Reworking a nanobody against a glycine- and alanine-rich face of neocarzinostatin

Neocarzinostatin, from Micromonospora, is the target, and the site on it poses an awkward chemical problem. Much of the surface is strand built from glycine and alanine, which offers exposed backbone but few side chains to hold. Around it lie scattered greasy residues and a few charged ones. A binder has to cover the small, flat parts closely, find the greasy patches, and pair its polar groups with the target's backbone or charges. The binder here is a nanobody, a single antibody domain that reaches its target mainly through three loops, CDR1, CDR2 and CDR3.

Everything below, structures and outcomes alike, is computed; nothing has been measured in the laboratory.

Target sequence: MPAIGIAAVATLGLTAAASAPAAAGPEMGLGAAPSVTVTPSADLVDGQVVTVRASGLRPSTVYHIGECAIVGADLPCNGAETVHVEATASGTLSTNLTVRLVYQGTLGPDGTPWGTVDCGKVPCGIGMFNDLGEGAGTDIFFK

Starting nanobody: QVQLQESGGGLVQPGGSLRLSCAASGTTGIPFYMGWYRQAPGKERELVASITSSGRTYYAESVEGRFTISRDNVKNTLYLQMNSLKPEDTAMYYCRDSVTGSWGQGTQVTVSS

A model of the two together, with the target as the first chain:
Amino acid sequence: MPAIGIAAVATLGLTAAASAPAAAGPEMGLGAAPSVTVTPSADLVDGQVVTVRASGLRPSTVYHIGECAIVGADLPCNGAETVHVEATASGTLSTNLTVRLVYQGTLGPDGTPWGTVDCGKVPCGIGMFNDLGEGAGTDIFFK
Amino acid sequence: QVQLQESGGGLVQPGGSLRLSCAASGTTGIPFYMGWYRQAPGKERELVASITSSGRTYYAESVEGRFTISRDNVKNTLYLQMNSLKPEDTAMYYCRDSVTGSWGQGTQVTVSS
Repeated sequence: MPAIGIAAVATLGLTAAASAPAAAGPEMGLGAAPSVTVTPSADLVDGQVVTVRASGLRPSTVYHIGECAIVGADLPCNGAETVHVEATASGTLSTNLTVRLVYQGTLGPDGTPWGTVDCGKVPCGIGMFNDLGEGAGTDIFFK
Repeated sequence: QVQLQESGGGLVQPGGSLRLSCAASGTTGIPFYMGWYRQAPGKERELVASITSSGRTYYAESVEGRFTISRDNVKNTLYLQMNSLKPEDTAMYYCRDSVTGSWGQGTQVTVSS
């Protein structure tokens, strides 16, 4: 099993400009990869509400924000607590999210049941993504 | 929908190295959760390595210490550096976006003397 805590938070949006989109004019604000922060992100307890903030998002686009784990080949997320938020015209969002130490995981956009995720045994984090698969994530840590 | 295209496969001797690439298009960024899978003849497809956009990685036990997954979010490219290759690494290697379920076409890696 991969070790918990080897995940590096790579906020690549701080260091590199993303490729410009198609022939649209240069005014597009596409210059940074998405970044996400979660407050608090450590010493969490089951049922705790955290604040998720993000920037560098595709403007006016719906993002799915949820607690997810890496378990082998799969990325089971907590579909029951997942929220959907439209990014602002400036490519930002802020939302609250309930996190669980143990949850019933689901896979993919169809919500296929995966099984029980125990964030005391596998690495968990907050993931956010749109229907194009673009997104970002960051680790969370339970007590 | 994101489109994935692998490259970098080939024939190599035991102990050699290869670097696989997976170019993602149809989006301005590489997808959130990407992985490399492989399928050897007569075997089921298995996960080799995966990486999130934040850089959290997973490796199958059989490749840990020999393979390195990485991503270049500027070029929208996922990489697999494969060192110390063994005949049992012979397989078709696939790139996958685990969020959307998209697969690439695959690139063959053959390790043979």

Residues are numbered sequentially along each chain as shown, not by an antibody scheme. In the starting model, CDR1 does much of the work. The binder's Phe32 lies against the target's Leu75, Gly127, Gly135, Ala136 and Gly137, and its backbone hydrogen-bonds with that of Gly133. Thr27 and the backbone of Thr28 both hydrogen-bond to Glu134. From CDR3, Val99 covers Phe129 and Gly133. From CDR2, Tyr58 rests on Gly72, and Arg56 forms a salt bridge with Asp139. Each step below tests one or two mutations on the parent, the best design so far.

Step 1. Gly29Phe in CDR1 and Val99Ile in CDR3 are made together on the starting design. The pair is a poorer predicted binder, so the parent stays. Gly29 has only a light contact with the target's Glu134, while Val99 sits against Phe129 and Gly133. With both mutations the model no longer settles on a trustworthy placement, so there are no new contacts to read. Both side chains grow, and the added bulk may be hard to fit in this setting, though the pair cannot show which one matters.

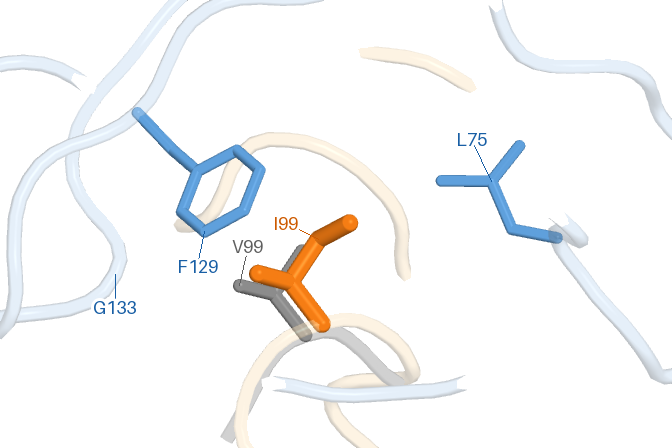
Close-up of Val99Ile, with the old side chain in gray, the new one in orange, and the target's Leu75, Phe129 and Gly133 in blue. The close-ups each come from a single predicted structure, whose polar contacts are dashed; the description keeps to bonds found in a majority of the models.

Step 2. Ser53Arg and Ser54Asn, neighbors in CDR2, come next. The result is a predicted loss, and the parent is kept. Ser53 lightly meets the target's Gly135, Ala136 and Gly137, and Ser54 only Gly137. The double mutant has no reliable placement. A long, charged arginine has no obvious partner among these small, uncharged residues, which may be part of the trouble.

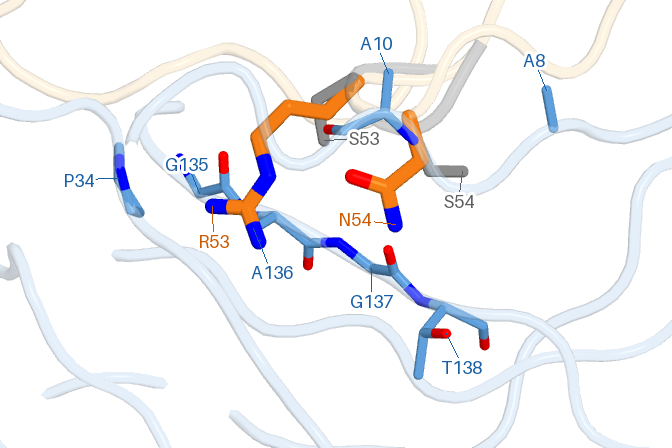
Close-up of Ser53Arg and Ser54Asn laid onto the earlier design's pose, with target residues Ala8, Ala10, Pro34, Gly135, Ala136, Gly137 and Thr138.

Step 3. Phe32Leu in CDR1 is paired with Gly55Tyr in CDR2. This version is expected to be a weaker binder, and the parent carries on unchanged. Phe32 is the broad aromatic contact with Leu75 and the glycine-rich strands, whereas Gly55 has no steady contact with the target. The new model gives no dependable pose. Leucine is smaller than phenylalanine and not aromatic, so lost coverage is a plausible cause, but the new tyrosine may share the blame.

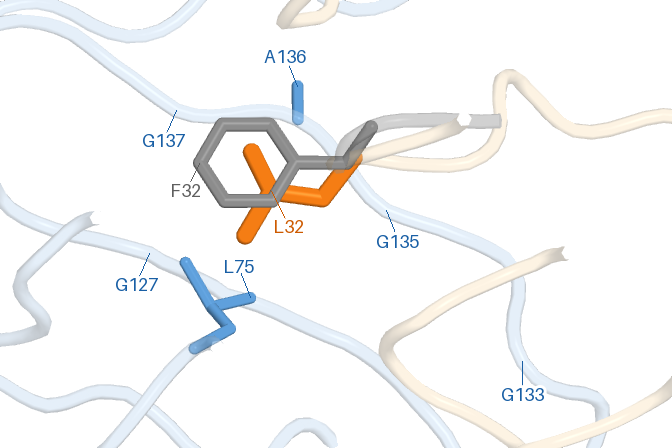
Close-up of Phe32Leu, with target residues Leu75, Gly127, Gly133, Gly135, Ala136 and Gly137.

Step 4. Pro31Leu in CDR1 and Ser53Asp in CDR2 are tried together. The pair brings a predicted gain and becomes the new parent. Pro31 only skims Gly133 of the target; Leu31 settles against both Gly133 and Glu134. Asp53 keeps the same light contacts with Gly135, Ala136 and Gly137 that Ser53 had. The pose shifts, and the binder's Ile30 gains a backbone-to-backbone hydrogen bond with Gly135. The larger contact at Leu31 probably helps, but the two mutations are not separated.

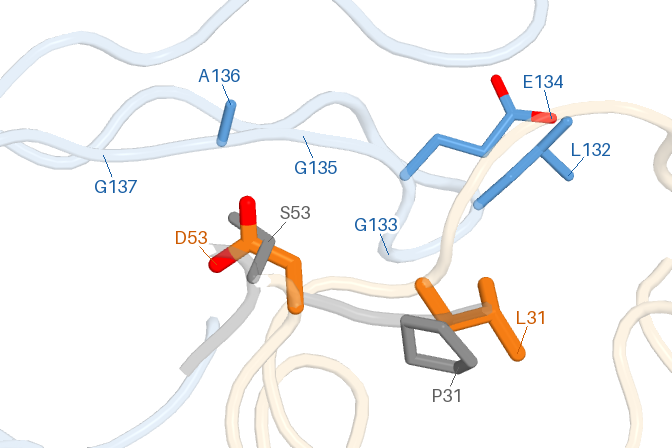
Close-up of Ser53Asp and Pro31Leu, with target residues Leu132, Gly133, Glu134, Gly135, Ala136 and Gly137.

Step 5. Thr28Asp, in CDR1, is made alone. It is a better predicted binder than the parent and takes its place. Thr28 lightly touches the target's Arg58 and Glu134. Asp28 forms a salt bridge with Arg58, at the price of placing its negative charge near that of Glu134, and the pose shifts again. The likely reading is that the attraction to arginine outweighs the repulsion from glutamate.

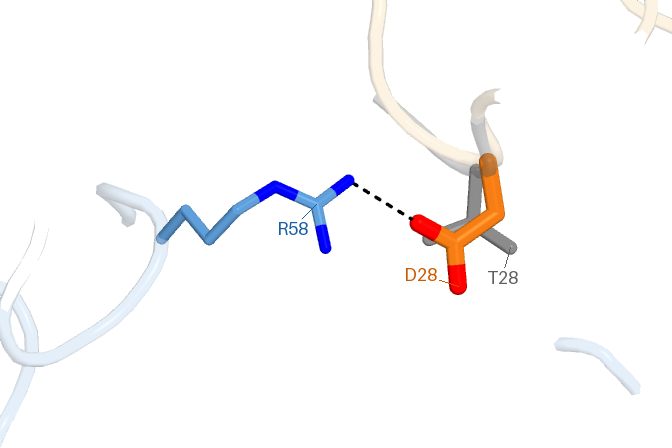
Close-up of Thr28Asp, with target residue Arg58.

Step 6. The same position is changed again, this time by Asp28Trp. The outcome is a large predicted loss, and Asp28 stays in the parent. Trp28 has no steady contact with the target, so the salt bridge to Arg58 is gone. The pose moves and other contacts go with it: Val2 leaves Leu132, Thr27 loses its hydrogen bond to Glu134, and Ile30 leaves Ala33. Tryptophan is bulky and uncharged, so it cannot replace the charge pairing and may disturb its neighbors.

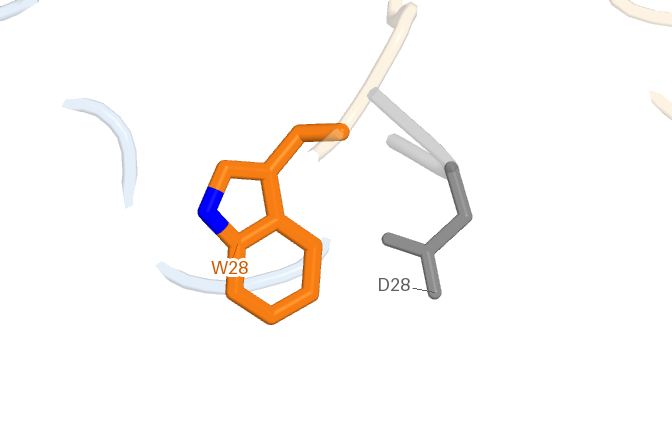
Close-up of Asp28Trp, with the old binder laid onto the new pose and no target residue close enough to be drawn.

Step 7. Leu31Gln revisits a position changed earlier in CDR1. Predicted binding is about level with the parent, which is retained. Leu31 rests on the target's Gly133 and Glu134; the side chain of Gln31 instead hydrogen-bonds to the backbone of Leu132. Elsewhere Thr100 gains contact with Leu132, while Ser98 loses its side-chain hydrogen bond to the backbone of Ala73. The new polar contact seems to make up for the lost leucine contacts without adding anything overall.

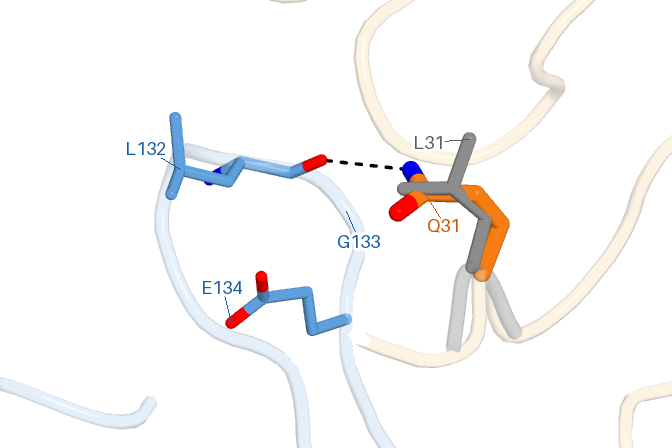
Close-up of Leu31Gln, with the old binder laid onto the new pose and target residues Leu132, Gly133 and Glu134.

Step 8. Thr52Ile in CDR2 is combined with Val99Phe in CDR3. The combination is a poorer predicted binder, and the parent remains. Yet the listed contacts grow: Ile52 sits firmly on the target's Ile70, which Thr52 only grazes, and Phe99 adds Gly108 and Pro109 to the Phe129 and Gly133 already covered by Val99. Tyr33 also gains Leu75. The one listed loss is the hydrogen bond from Ser98 to the backbone of Ala73. That loss may contribute, but the contacts do not fully explain the result.

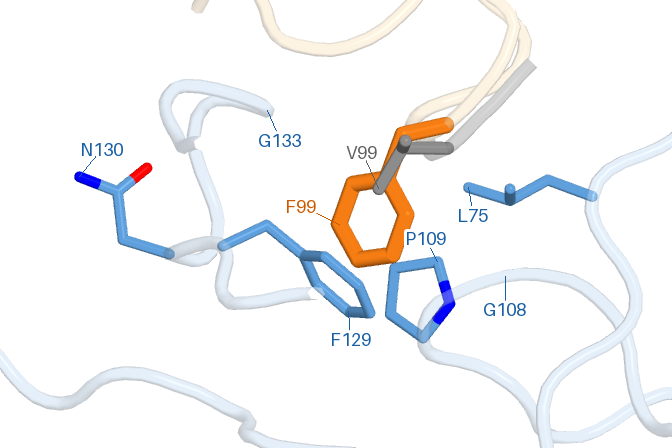
Close-up of Val99Phe, with target residues Leu75, Gly108, Pro109, Phe129, Asn130 and Gly133.

Step 9. Tyr58Arg in CDR2 and Ser98Asn in CDR3 are introduced together. The prediction hardly changes, and the pair is not carried forward. Tyr58 lies on the target's Gly72, while Arg58 of the binder has only light contact with Ile70 and Gly72. Asn98 sits near Ala73 without the hydrogen bond that Ser98 makes to its backbone. The salt bridge between the binder's Arg56 and the target's Asp139 also disappears. So many losses would suggest a weaker prediction, and the contacts do not show what offsets them.

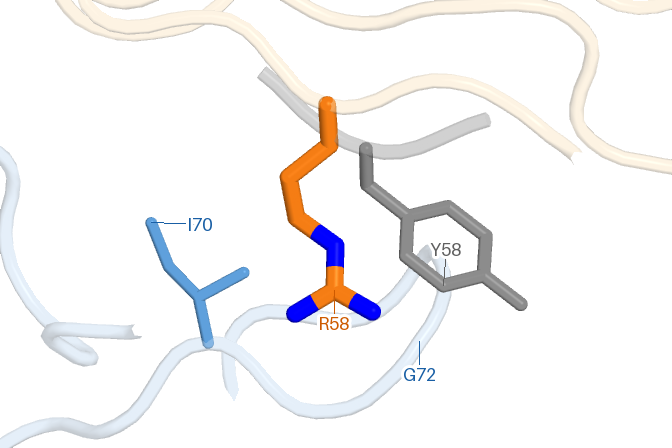
Close-up of Tyr58Arg, with target residues Ile70 and Gly72.

Step 10. Phe32His in CDR1 is joined by Arg96His in CDR3. The double mutant is expected to be a much weaker binder, and the parent is kept. In the parent, Phe32 covers Leu75, Phe129, Gly135, Ala136 and Gly137 and shares a backbone hydrogen bond with Gly133; Arg96 has no steady contact. In the new model the nanobody sits differently. His32 now meets Ile70, Ala73, Asp74 and Leu75 and hydrogen-bonds to the backbone of Ala73, and His96 lightly touches Gly135. Histidine is smaller and more polar than phenylalanine, which may suit the greasy contact less well, though Arg96His could also contribute.

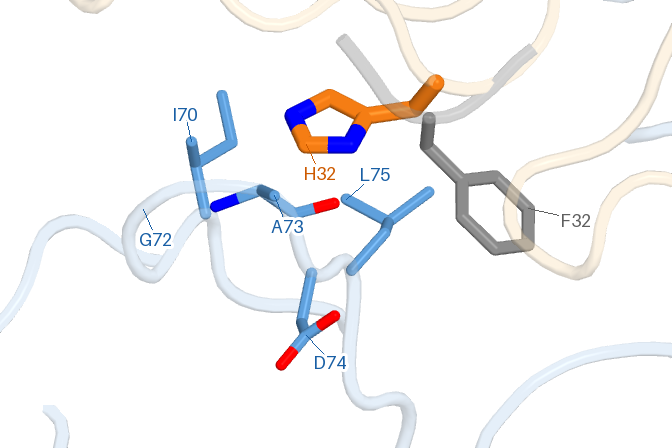
Close-up of Phe32His, with the old binder laid onto the new pose and target residues Ile70, Gly72, Ala73, Asp74 and Leu75.

Step 11. Asp28Glu in CDR1 and Asp97Trp in CDR3 are made as a pair. Again there is a large predicted loss, and neither is kept. Asp28 holds the salt bridge to the target's Arg58, close to Glu134, and Asp97 lightly touches Leu132 and Gly133. No trustworthy pose emerges for the mutant. Glutamate keeps the negative charge, so the bulky, uncharged Trp97 is the more drastic change, but the pair cannot say which mutation does the harm.

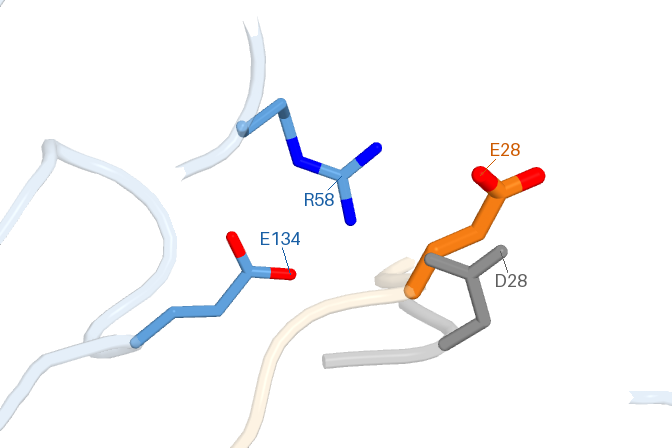
Close-up of Asp28Glu laid onto the earlier design's pose, with target residues Arg58 and Glu134.

Step 12. Gly29Phe returns, now alongside Ser98Val in CDR3. This time the pair is a better predicted binder, and it becomes the parent. Gly29 offers Glu134 a hydrogen bond from its backbone; Phe29 spreads over the target's Leu57, Arg58 and Glu134. Val98 has no steady contact, so the bond from Ser98 to the backbone of Ala73 is lost. Asp28 gives up its salt bridge with Arg58 but is no longer crowded by Glu134, and Val2 leaves Leu132. Asp53 gains Ala136, and Thr100 gains Leu132. The broad surface of Phe29 is a plausible source of the gain, though its failure beside Val99Ile in Step 1 suggests that the setting matters.

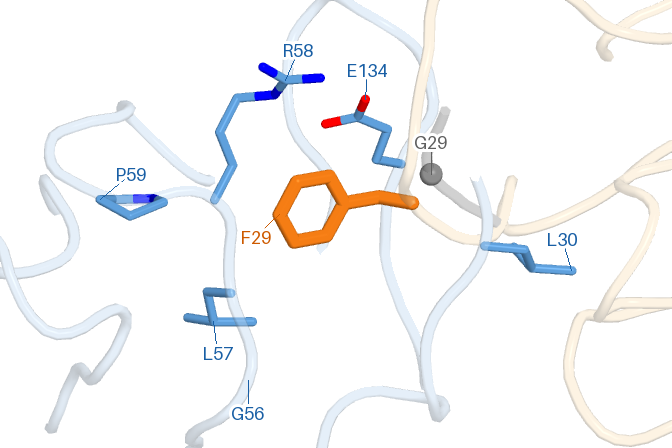
Close-up of Gly29Phe, with target residues Leu30, Gly56, Leu57, Arg58, Pro59 and Glu134.

Step 13. Ile30Val, in CDR1, is a single, conservative mutation. It gives a large predicted loss, and Ile30 stays. Ile30 rests on the target's Ala33 and shares a backbone hydrogen bond with Gly135. With valine, the model finds no dependable pose. Valine is slightly smaller, so some greasy contact may be lost, but that alone hardly accounts for so large a drop.

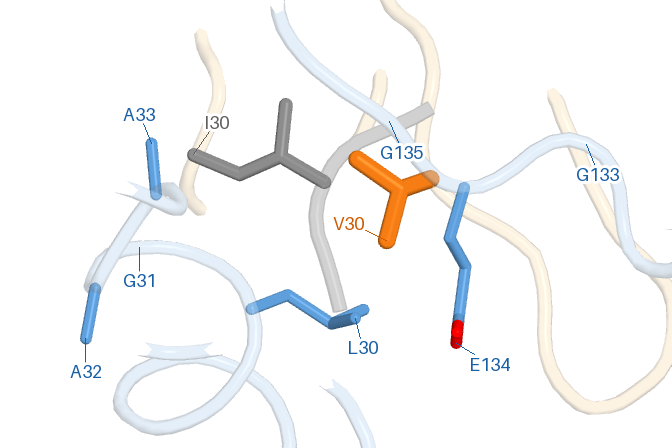
Close-up of Ile30Val, with target residues Leu30, Gly31, Ala32, Ala33, Gly133, Glu134 and Gly135.

Step 14. Phe32Pro and Tyr33Asp replace two adjacent aromatic residues in CDR1. The double mutant is expected to be a far weaker binder, and the parent holds. Phe32 covers Leu75, Phe129 and the Gly135 to Gly137 stretch, with its backbone bonded to that of Gly133; Tyr33 lies on Ile70 and Leu75. The mutant has no reliable pose. Losing two aromatic side chains from a greasy patch is a likely cause, with the shares of each unknown.

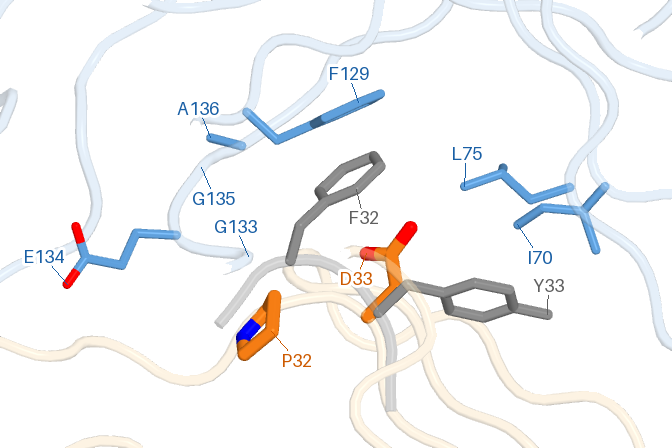
Close-up of Phe32Pro and Tyr33Asp laid onto the earlier design's pose, with target residues Ile70, Leu75, Phe129, Gly133, Glu134, Gly135 and Ala136.

Step 15. Thr27Gly, at the start of CDR1, is tested alone. It is a poorer predicted binder, and Thr27 is retained. Thr27 hydrogen-bonds to the target's Glu134; Gly27 has no steady contact. The pose shifts, Phe29 comes away from Leu57 and Arg58, and Leu31 comes away from Glu134. Glycine has no side chain to offer a polar contact, which fits the loss.

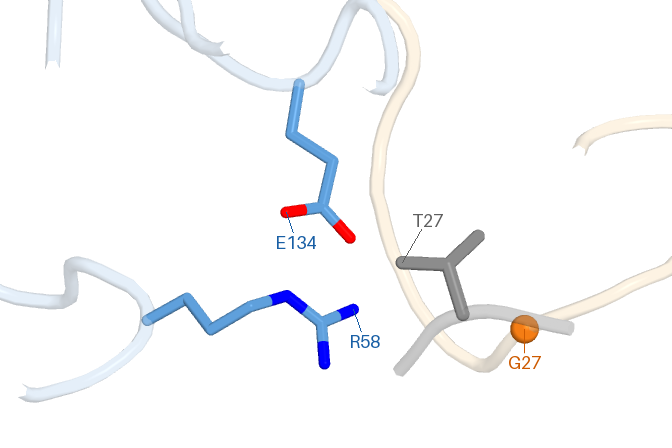
Close-up of Thr27Gly, with target residues Arg58 and Glu134.

Step 16. Val98Arg changes the CDR3 position last altered in Step 12. It brings a predicted gain and is carried forward. Val98 has no steady partner, whereas the side chain of Arg98 hydrogen-bonds to the backbone of Ala73, the same partner that Ser98 once had. The pose shifts, and there are costs: Leu31 leaves Gly133, and Tyr33 leaves Ile70. A polar side chain that can engage exposed backbone seems to suit this spot better than a greasy one.

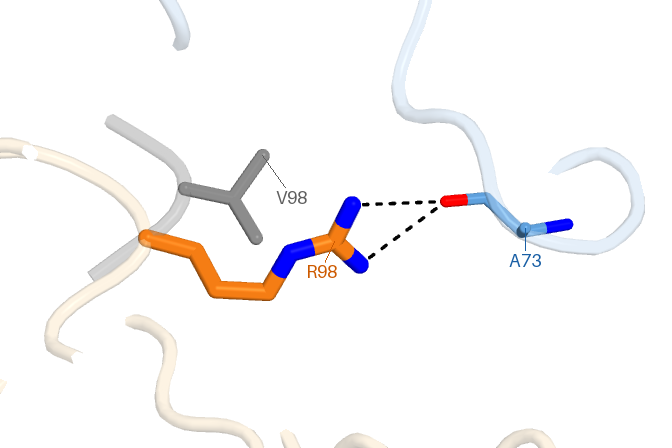
Close-up of Val98Arg, with target residue Ala73.

Step 17. Asp97Ile, also in CDR3, is made alone. The outcome is a predicted loss, and Asp97 remains. Both residues only lightly touch the target's Leu132 and Gly133. Val2 gains Leu132 and Leu31 regains Gly133, while Val99 loses Gly133. These changes are mixed and do not clearly explain the result.

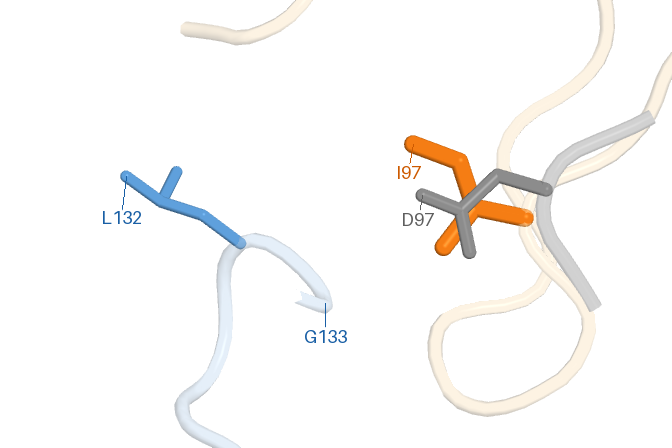
Close-up of Asp97Ile, with target residues Leu132 and Gly133.

The best design is therefore the parent from Step 16. It differs from the start by Thr28Asp, Gly29Phe, Pro31Leu, Ser53Asp and Ser98Arg, and it is predicted to be a far better binder than the start.

Final nanobody: QVQLQESGGGLVQPGGSLRLSCAASGTDFILFYMGWYRQAPGKERELVASITDSGRTYYAESVEGRFTISRDNVKNTLYLQMNSLKPEDTAMYYCRDRVTGSWGQGTQVTVSS

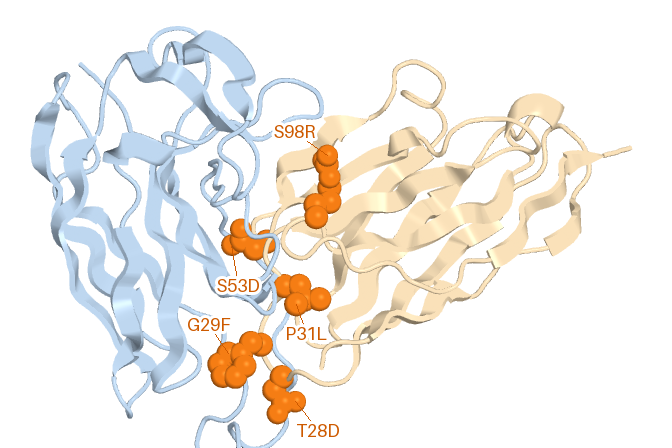
The whole final complex, with the target in pale blue, the binder in pale orange, and the side chains that differ from the start as orange spheres.

What this target wants from a binder, as far as the predictions go, is a closely fitted CDR1 supported by the other two loops. Phe32 is central: it covers Gly127, Phe129, Gly135 and Ala136 while its backbone bonds with that of Gly133. Leucine, histidine and proline there all came with predicted losses, each beside a second mutation, so the predictions favor keeping the phenylalanine. Ile30, against Ala33 and Pro34, does not tolerate even valine in the model. Thr27 is favored for its polar contact with Glu134.

At position 28, aspartate is favored over threonine and strongly over tryptophan. Its salt bridge with Arg58 is absent from the final model, however, so its benefit there is less clear. Position 29 appears to welcome a broad aromatic that can cover Leu57 and Arg58, but only in a suitable setting. Position 31 accepts leucine or glutamine about equally.

In CDR2, Asp53 touches Ala136 and hydrogen-bonds to the backbone of Gly137; it arrived together with Leu31, so its own contribution is unproven. In CDR3, position 98 favors arginine, which reaches the backbone of Ala73, over valine. Val99 fits against Phe129 and Gly133, and the larger isoleucine and phenylalanine appeared only in losing pairs. Asp97 is better left alone than changed to isoleucine.

The predictions therefore favor aromatic and greasy side chains over the greasy patches, and polar groups where the target's backbone or charges can answer them. They advise against trimming the CDR1 contacts, and against assuming that added bulk or a longer list of contacts makes a better predicted binder.